Side-chain replacements in a minibinder against MoaC

The target is MoaC, a bacterial protein of molybdenum cofactor biosynthesis.

Target sequence: MVDVSGKEPTRREAVAEALLRADERTLKALQEGALPKADPLPTARAAALLAVKATPGLIPHCHPIPLTDADVEFTLAADAIVVHCHVAATARTGVEMEALCGATIAALTLYDMLKALCPAAEIAHVRLLEKSGGKGGPWRREREDG

The starting design is a 73-residue minibinder: GEKLILRDKNGNERVVSSEEEAKEVALELSRETGEKWVLLYLDKKKAIRFESDGTIKIIPDAPPEEALKILSR

Structure prediction before any mutation:
Amino acid sequence: MVDVSGKEPTRREAVAEALLRADERTLKALQEGALPKADPLPTARAAALLAVKATPGLIPHCHPIPLTDADVEFTLAADAIVVHCHVAATARTGVEMEALCGATIAALTLYDMLKALCPAAEIAHVRLLEKSGGKGGPWRREREDG
Amino acid sequence: GEKLILRDKNGNERVVSSEEEAKEVALELSRETGEKWVLLYLDKKKAIRFESDGTIKIIPDAPPEEALKILSR
């Protein structure tokens, strides 16, 4: 764990992305509210928010951070669910691990709730999209155009 | 039943009768006004933004003001 006692708190923000691939039948049923079980999106959002808060208990080198905001949104495409987890804090260290944990657990919760209908579902990636507020300045992943 | 309203950040509203109508109207309103328009399911506190590439952004279980803030980004 890095000693941060000599640093001043700054506004720290991070956005992480997780991509869950699933078949088109499953995603269509989700969009239409026709799943045989409950809608997984509210549950996955709640799980992500809990994971964001639990990050220092899970990732051994992370400091506990008083978060000021956490948001989770989903993008439904024909063959994927994209999770975006946004986290903010006023803190001495960044919040990229909190954003990554939130995105990961949201995707994992979606996998768990959809696996009976789509056993071939997969978490294709979890990655940081943006971070800001650290000494290195803001960072943003290059966007892929389709 | 459910009341379906399209709303932008400035408080302009349009009532729609279905999610299918909402998609069509929201994309046209966004093109005409330059603003982002969000479909609100007021009874369910669910919000949807339709993207021009055919994808859908969703925030489940959020009050309208939170959903508008997040989906307007």
């Amino acid at each position: 764990m890095v000693d941060v006692s000599g640093k001043e708190p700054t506004r720290r923000e991070a956005v992480a992305e997780a991509l869950l691939r699933a078949d088109e039948r499953t995603l269509k049923a989700l969009q239409e509210g026709a799943l045989p079980k409950a809608d997984p999106l509210p549950t996955a959002r709640a799980a992500a928010l809990l994971a964001v808060k639990a990050t220092p208990g899970l990732i051994p080198h992370c400091h506990p951070i008083p978060l000021t905001d956490a948001d989770v949104e989903f993008t439904l495409a024909a063959d994927a669910i994209v999770v975006h987890c946004h986290v903010a804090a006023t803190a001495r260290t960044g919040v990229e691990m909190e954003a990554l944990c939130g995105a990961t657990i949201a995707a994992l919760t979606l996998y768990d709730m959809l696996k009976a209908l789509c056993p071939a579902a997969e978490i294709a990636h979890v990655r940081l999209l943006e971070k800001s507020g650290g000494k290195g300045g803001p960072w943003r992943r290059e966007r892929e155009d389709g | 039943g459910e009341k379906l309203i399209l709303r932008d950040k400035n408080g302009n509203e349009r009532v729609v009768s279905s999610e299918e109508e909402a998609k069509e109207v929201a994309l046209e309103l966004s093109r005409e006004t330059g603003e982002k328009w969000v479909l609100l399911y007021l009874d369910k506190k669910k919000a949807i933004r339709f993207e021009s590439d055919g994808t859908i952004k969703i925030i489940p279980d959020a009050p309208p003001e939170e959903a508008l803030k997040i989906l307007s980004r």

The site on MoaC centres on a strand carrying D69, D71 and V72 through L76, followed by A77 in a loop. Nearby are H86, also in a strand, and the helical residues Q31, L41, P42 and R45. The binder's fifth strand pairs with the target's backbone at F74 and L76, while its second helix and terminal loop supply charged side chains. All structures and binding outcomes here come from computed models of the interface, not from measurements. Each trial makes replacements in the binder and is compared with the running best, initially the starting design.

1. What does K57→Y + I59→V do in the binder's fifth strand? The pair is predicted to weaken binding greatly. Binder K57 had a salt bridge to target E73 and a hydrogen bond to target T75, and binder I59 lay against that same glutamate. The variant cannot be placed reliably on the target, so its contacts offer no explanation and neither replacement can be singled out.

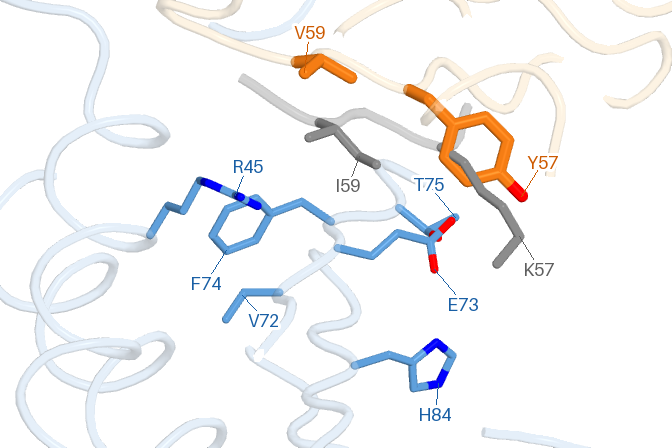
K57→Y + I59→V near target E73, F74 and T75, with old side chains gray, new ones orange and target residues blue. In every panel, a dashed line is a polar contact in that particular model; the discussion ignores those that don't recur across predictions.

2. How does T55→A + K57→T fare in the same strand? Binding is predicted to improve greatly, and this becomes the running best. Binder A55 touches target A77, as the threonine did. Binder T57 gives up the salt bridge but rests against target E73 and still hydrogen-bonds to target T75. A short, branched side chain may suit this strand better than a flexible lysine, though the replacements share the credit.

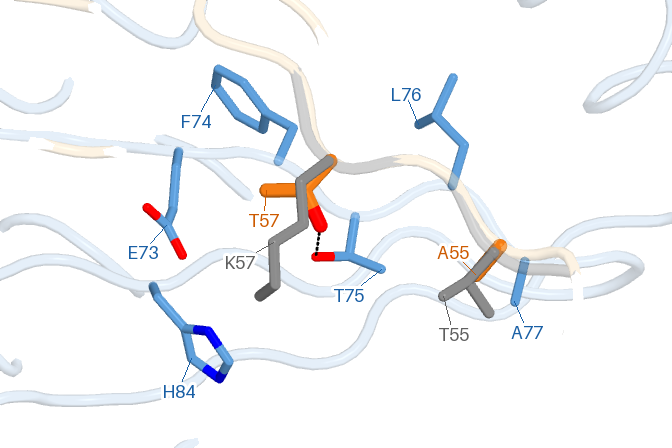
T55→A + K57→T beside target E73, T75 and A77.

3. What follows from I70→R + R73→H, in the second helix and terminal loop? A large loss of binding strength is predicted. Binder I70 lay against target D71, whereas the arginine only grazes target E73 and H86. Binder H73 loses the salt bridge to target D71, plausibly because histidine is shorter and mostly uncharged. A new bridge from binder K69 to target D69 apparently does not compensate.

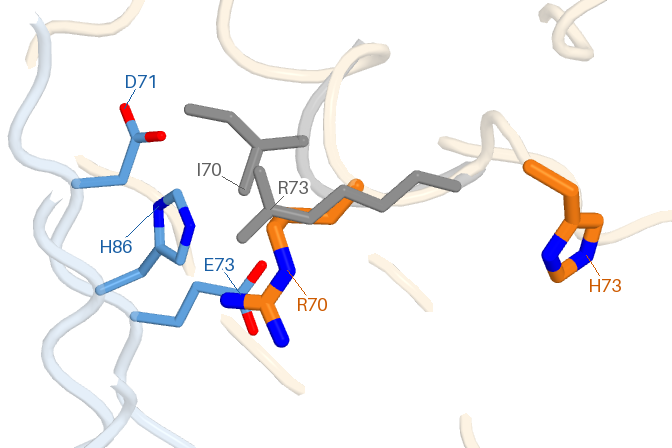
I70→R + R73→H with target D71, E73 and H86.

4. What is the effect of K69→R + S72→T in the second helix? Together they are predicted to strengthen binding, and both are carried forward. In the previous running best, neither position held a lasting contact. Binder R69 now forms a salt bridge with target D69, while binder T72 stays unengaged. The bridge is the likelier cause, although the arginine is not tested alone.

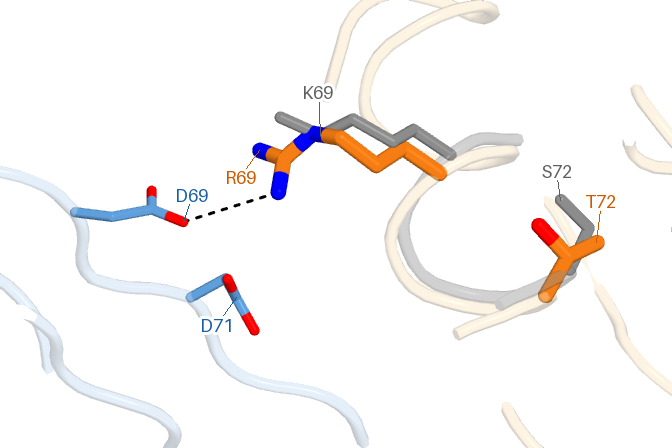
K69→R + S72→T with target D69 and D71.

5. Does L68→N, also in the second helix, matter? It is predicted to impair binding severely. Neither side chain makes a persistent contact with MoaC, yet binder A55 and I56 lose their nonpolar contacts with target A77 and L76, and the interactions around target R45 rearrange. The leucine may support the binder's own fold in a way that polar asparagine cannot.

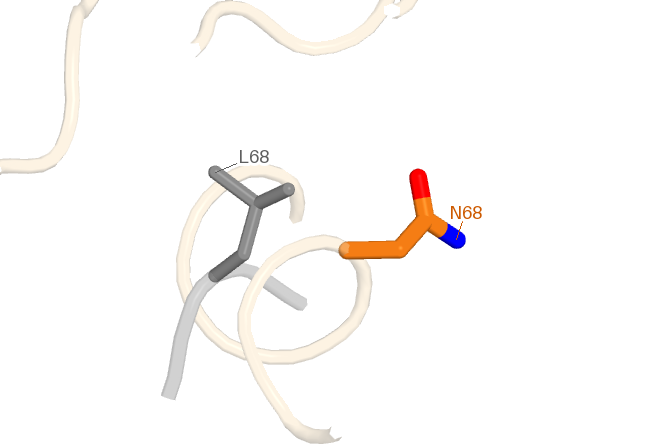
L68→N, with the old binder laid onto the new pose and no target residue close enough to draw.

6. What does I59→V do by itself? This replacement is predicted to improve binding and joins the running best. Valine, smaller by one carbon, meets target E73 just as isoleucine did. Farther away, binder R69 gains a salt bridge to target D71, and binder R73 gains one to target D69. The smaller side chain may let the binder settle closer to these aspartates. In hindsight, tyrosine is the stronger suspect in trial 1, though the background differed.

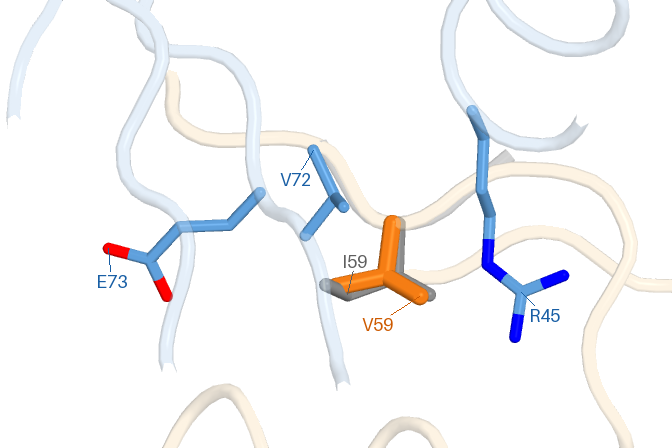
I59→V beside target R45, V72 and E73.

7. How does the fifth strand respond to I56→M + T57→K? The pair is predicted to weaken binding. Binder M56 keeps the backbone hydrogen bond to target L76, but its side chain contacts target Q31 instead of that leucine. Binder K57 regains its salt bridge to target E73, while binder R49 loses its own. The lysine may simply displace another partner for the glutamate, and both replacements remove strand-favoring branched residues.

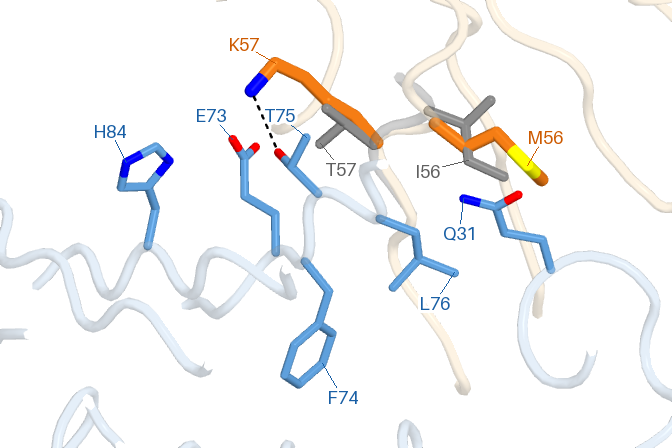
I56→M + T57→K with target Q31, E73, T75 and L76.

8. What happens with A55→G at the start of that strand? Weaker binding is predicted. The methyl group of binder A55 touched target A77, whereas glycine only brushes target L76. Losing that small nonpolar contact, and loosening the strand's backbone, could each contribute.

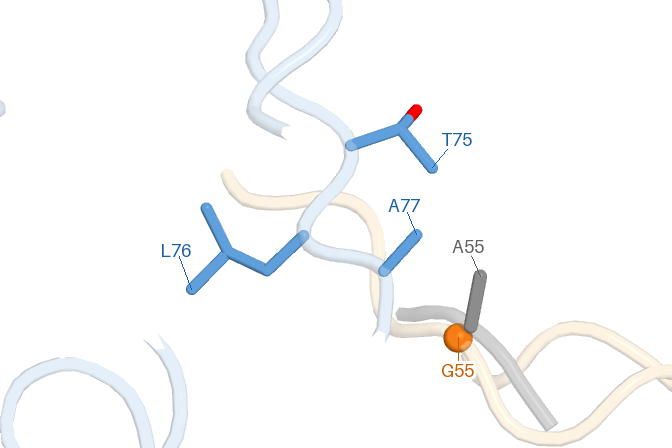
A55→G near target T75, L76 and A77.

9. What comes of E66→D + R73→E, in the second helix and terminal loop? These replacements are predicted to impair binding sharply. Binder E66 formed a salt bridge with target R45, which the shorter aspartate does not maintain. Binder R73 bridged target D69 and D71 and lay against H86, whereas the glutamate puts a negative charge near target D71. Lost attraction and added repulsion probably both count, in unknown shares.

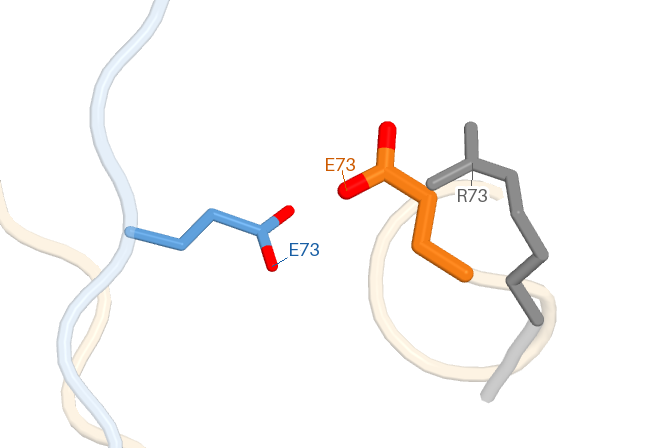
R73→E with target E73, the old binder laid onto the new pose.

10. Where does I58→M + R73→S lead? Binding is predicted to weaken. Binder M58 retains the backbone hydrogen bond to target F74 and the contact with target L41, but loses isoleucine's contact with target L76. In the terminal loop, binder S73 lets go of the target's aspartates and H86. Either loss could explain the result, and new contacts around target P42, R45 and F74 do not appear to offset them.

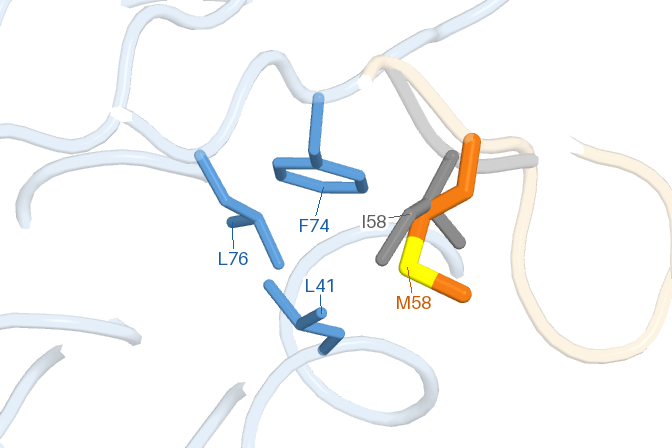
I58→M among target L41, F74 and L76.

11. What does I56→T + R69→K change? Predicted binding stays about the same, and the running best is retained. Binder T56 preserves the backbone hydrogen bond to target L76, though it loses the side-chain contact. Binder K69 keeps the salt bridges to target D69 and D71. Unless opposing effects cancel, position 56 tolerates a small polar, branched residue, and either positive side chain serves at binder position 69 in this background.

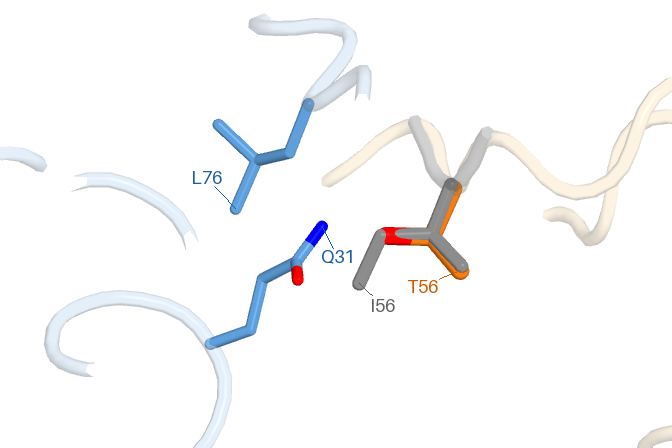
I56→T with target Q31 and L76.

12. How does L71→K in the second helix turn out? It is predicted to weaken binding greatly. Binder L71 only skimmed target E73. The lysine makes a salt bridge with target D69, but binder R69 loses its bridge to that residue, binder V59 parts from target E73, and binder D61 loses its backbone hydrogen bond to target R45. The leucine may help position the helix, with the new charge merely competing for an occupied partner.

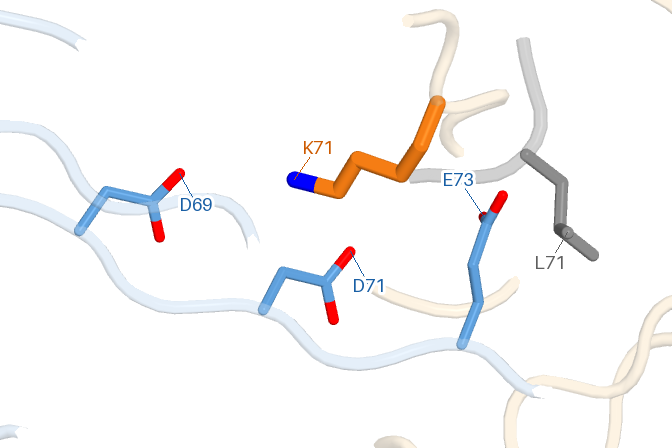
Binder L71→K near target D69, D71 and E73.

13. What is the result of I56→E + R73→E, in the fifth strand and terminal loop? The pair is predicted to impair binding heavily. Binder E56 keeps the backbone hydrogen bond to target L76 without the side-chain contact. Binder E73 again trades salt bridges for a like charge near target D71, and the contacts of binder R49 and A55 also disappear. The resemblance to trial 9 points toward the charge reversal, although neither trial isolates it.

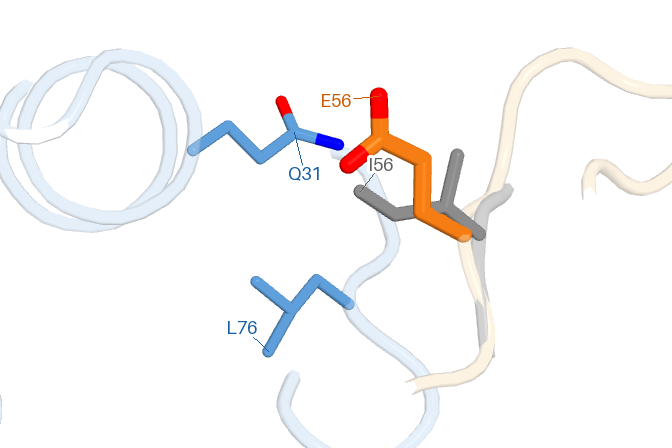
I56→E with target Q31 and L76.

14. What does T57→I do in the fifth strand? This replacement is predicted to impair binding. Isoleucine still lies against target E73 and T75, but has no hydroxyl to hydrogen-bond with the latter. Binder R49 also loses its salt bridge to target E73, and binder A55 leaves target A77. This polar stretch of MoaC seems to prefer a compact hydrogen-bonding partner to extra nonpolar bulk.

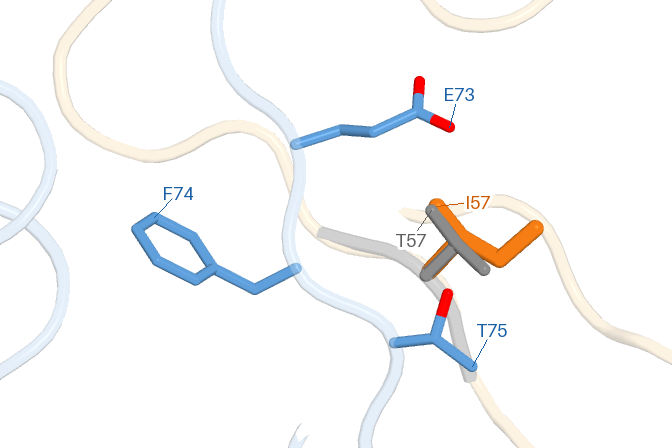
T57→I beside target E73, F74 and T75.

15. How does R69→W fare in the second helix? A steep drop in binding strength is predicted. Binder R69 bridged target D69 and D71, whereas tryptophan finds no lasting partner. Binder R73 loses its bridge to target D69 as well. Taken with the lysine of trial 11, this suggests that positive charge suits the position and a bulky neutral ring does not.

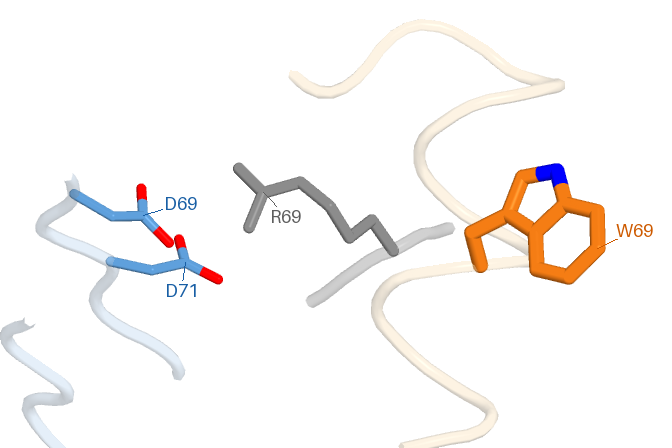
Binder R69→W with target D69 and D71.

16. What follows from T57→S + V59→I in the fifth strand? They are predicted to weaken binding. Binder S57 keeps the hydrogen bond to target T75 but fits less closely against it, and binder I59 still touches target E73. The salt bridges gained in trial 6 vanish, and binder E51 now lies near the like charge of target E73. Restoring isoleucine could be enough to explain this, so serine's own effect is uncertain.

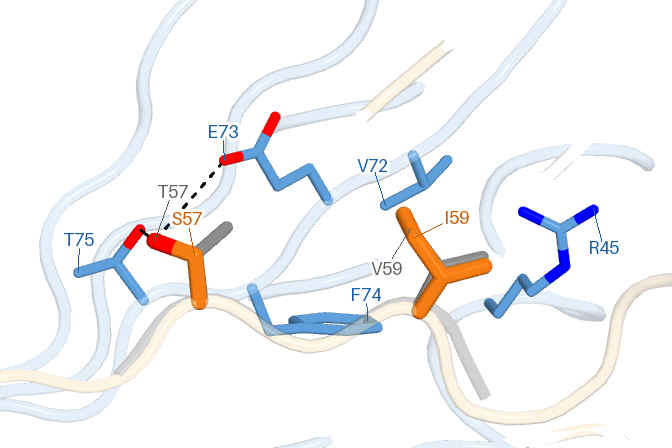
T57→S + V59→I with target R45, E73 and T75.

17. What does R49→E do in the binder's fourth strand? Binding is predicted to suffer greatly. Binder R49 formed a salt bridge with target E73, while the glutamate holds no stable contact, and binder A55 also parts from target A77. Since this replacement stands alone, it is good evidence that a positive side chain suits this position better than a negative one.

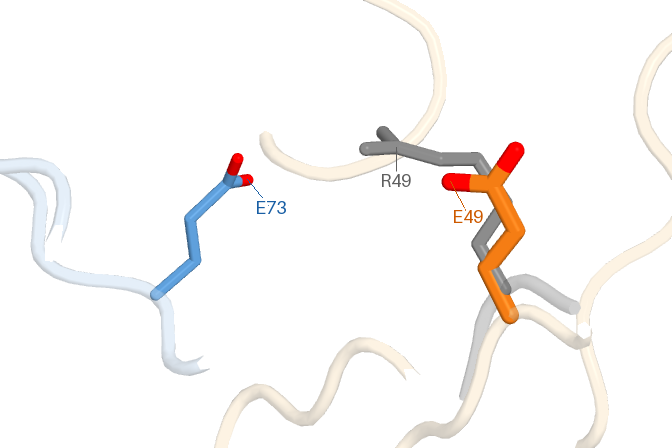
R49→E with target E73.

18. What happens with I56→T + P60→V in the fifth strand? The pair is predicted to impair binding severely, and the binder adopts a different pose. Binder P60 nestled among target L41, P42, R45 and F74, contacts that valine does not keep. Binder T56 touches target L76 but lacks the backbone hydrogen bond. Because I56→T was tolerated in trial 11, losing proline's compact, rigid ring is the likelier cause.

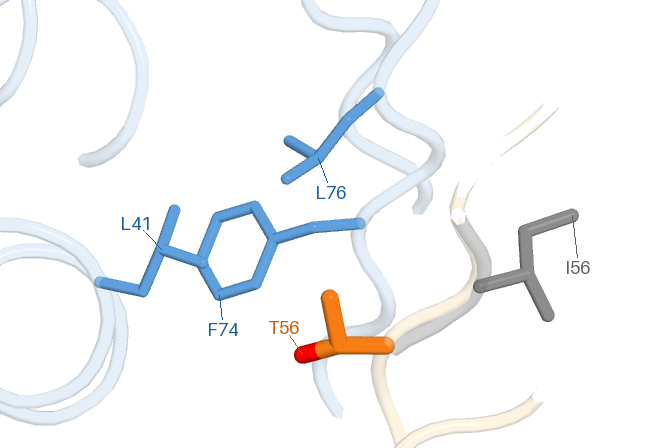
I56→T with target L41, F74 and L76, the old binder laid onto the new pose.

The overall best is the design from trial 6, carrying T55→A + K57→T + I59→V + K69→R + S72→T. Its interface is modelled with confidence, and it is predicted to bind far more strongly than the starting design.

Final sequence: GEKLILRDKNGNERVVSSEEEAKEVALELSRETGEKWVLLYLDKKKAIRFESDGAITIVPDAPPEEALRILTR

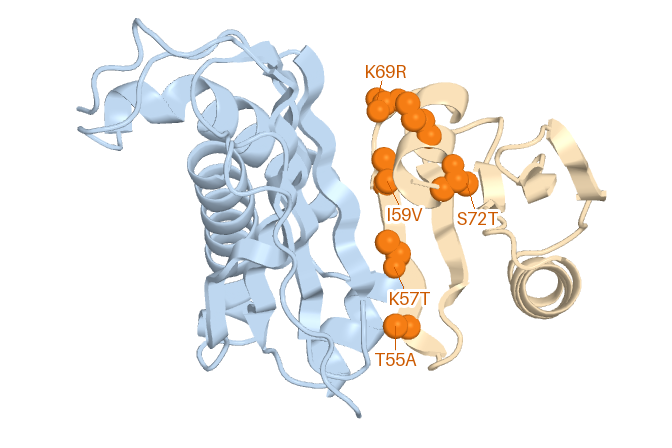
The whole final complex, with the target pale blue, the binder pale orange and the side chains that differ from the start as orange spheres.

The predictions favor a binder strand that pairs with MoaC's backbone, from binder positions 56 and 58 to target L76 and F74. Along it, they favor alanine at 55 against target A77, threonine at 57 to hydrogen-bond with target T75, and valine at 59 against target E73. Binder I58 and P60 cover the largely nonpolar patch around target L41, P42, F74 and L76. Binder position 56 appears to accept isoleucine or threonine.

Around that strand, the predictions favor complementary charges: binder R49 for target E73, arginine or lysine at binder 69 and arginine at binder 73 for target D69 and D71, and binder E66 for target R45. They disfavor negative charges facing the acidic patch, glycine at binder 55, extra bulk at 57 or 59, tryptophan at 69, and new positive charges that compete for an existing partner. They also favor keeping binder L68 and L71, which make little or no contact with MoaC but may hold the interface in shape.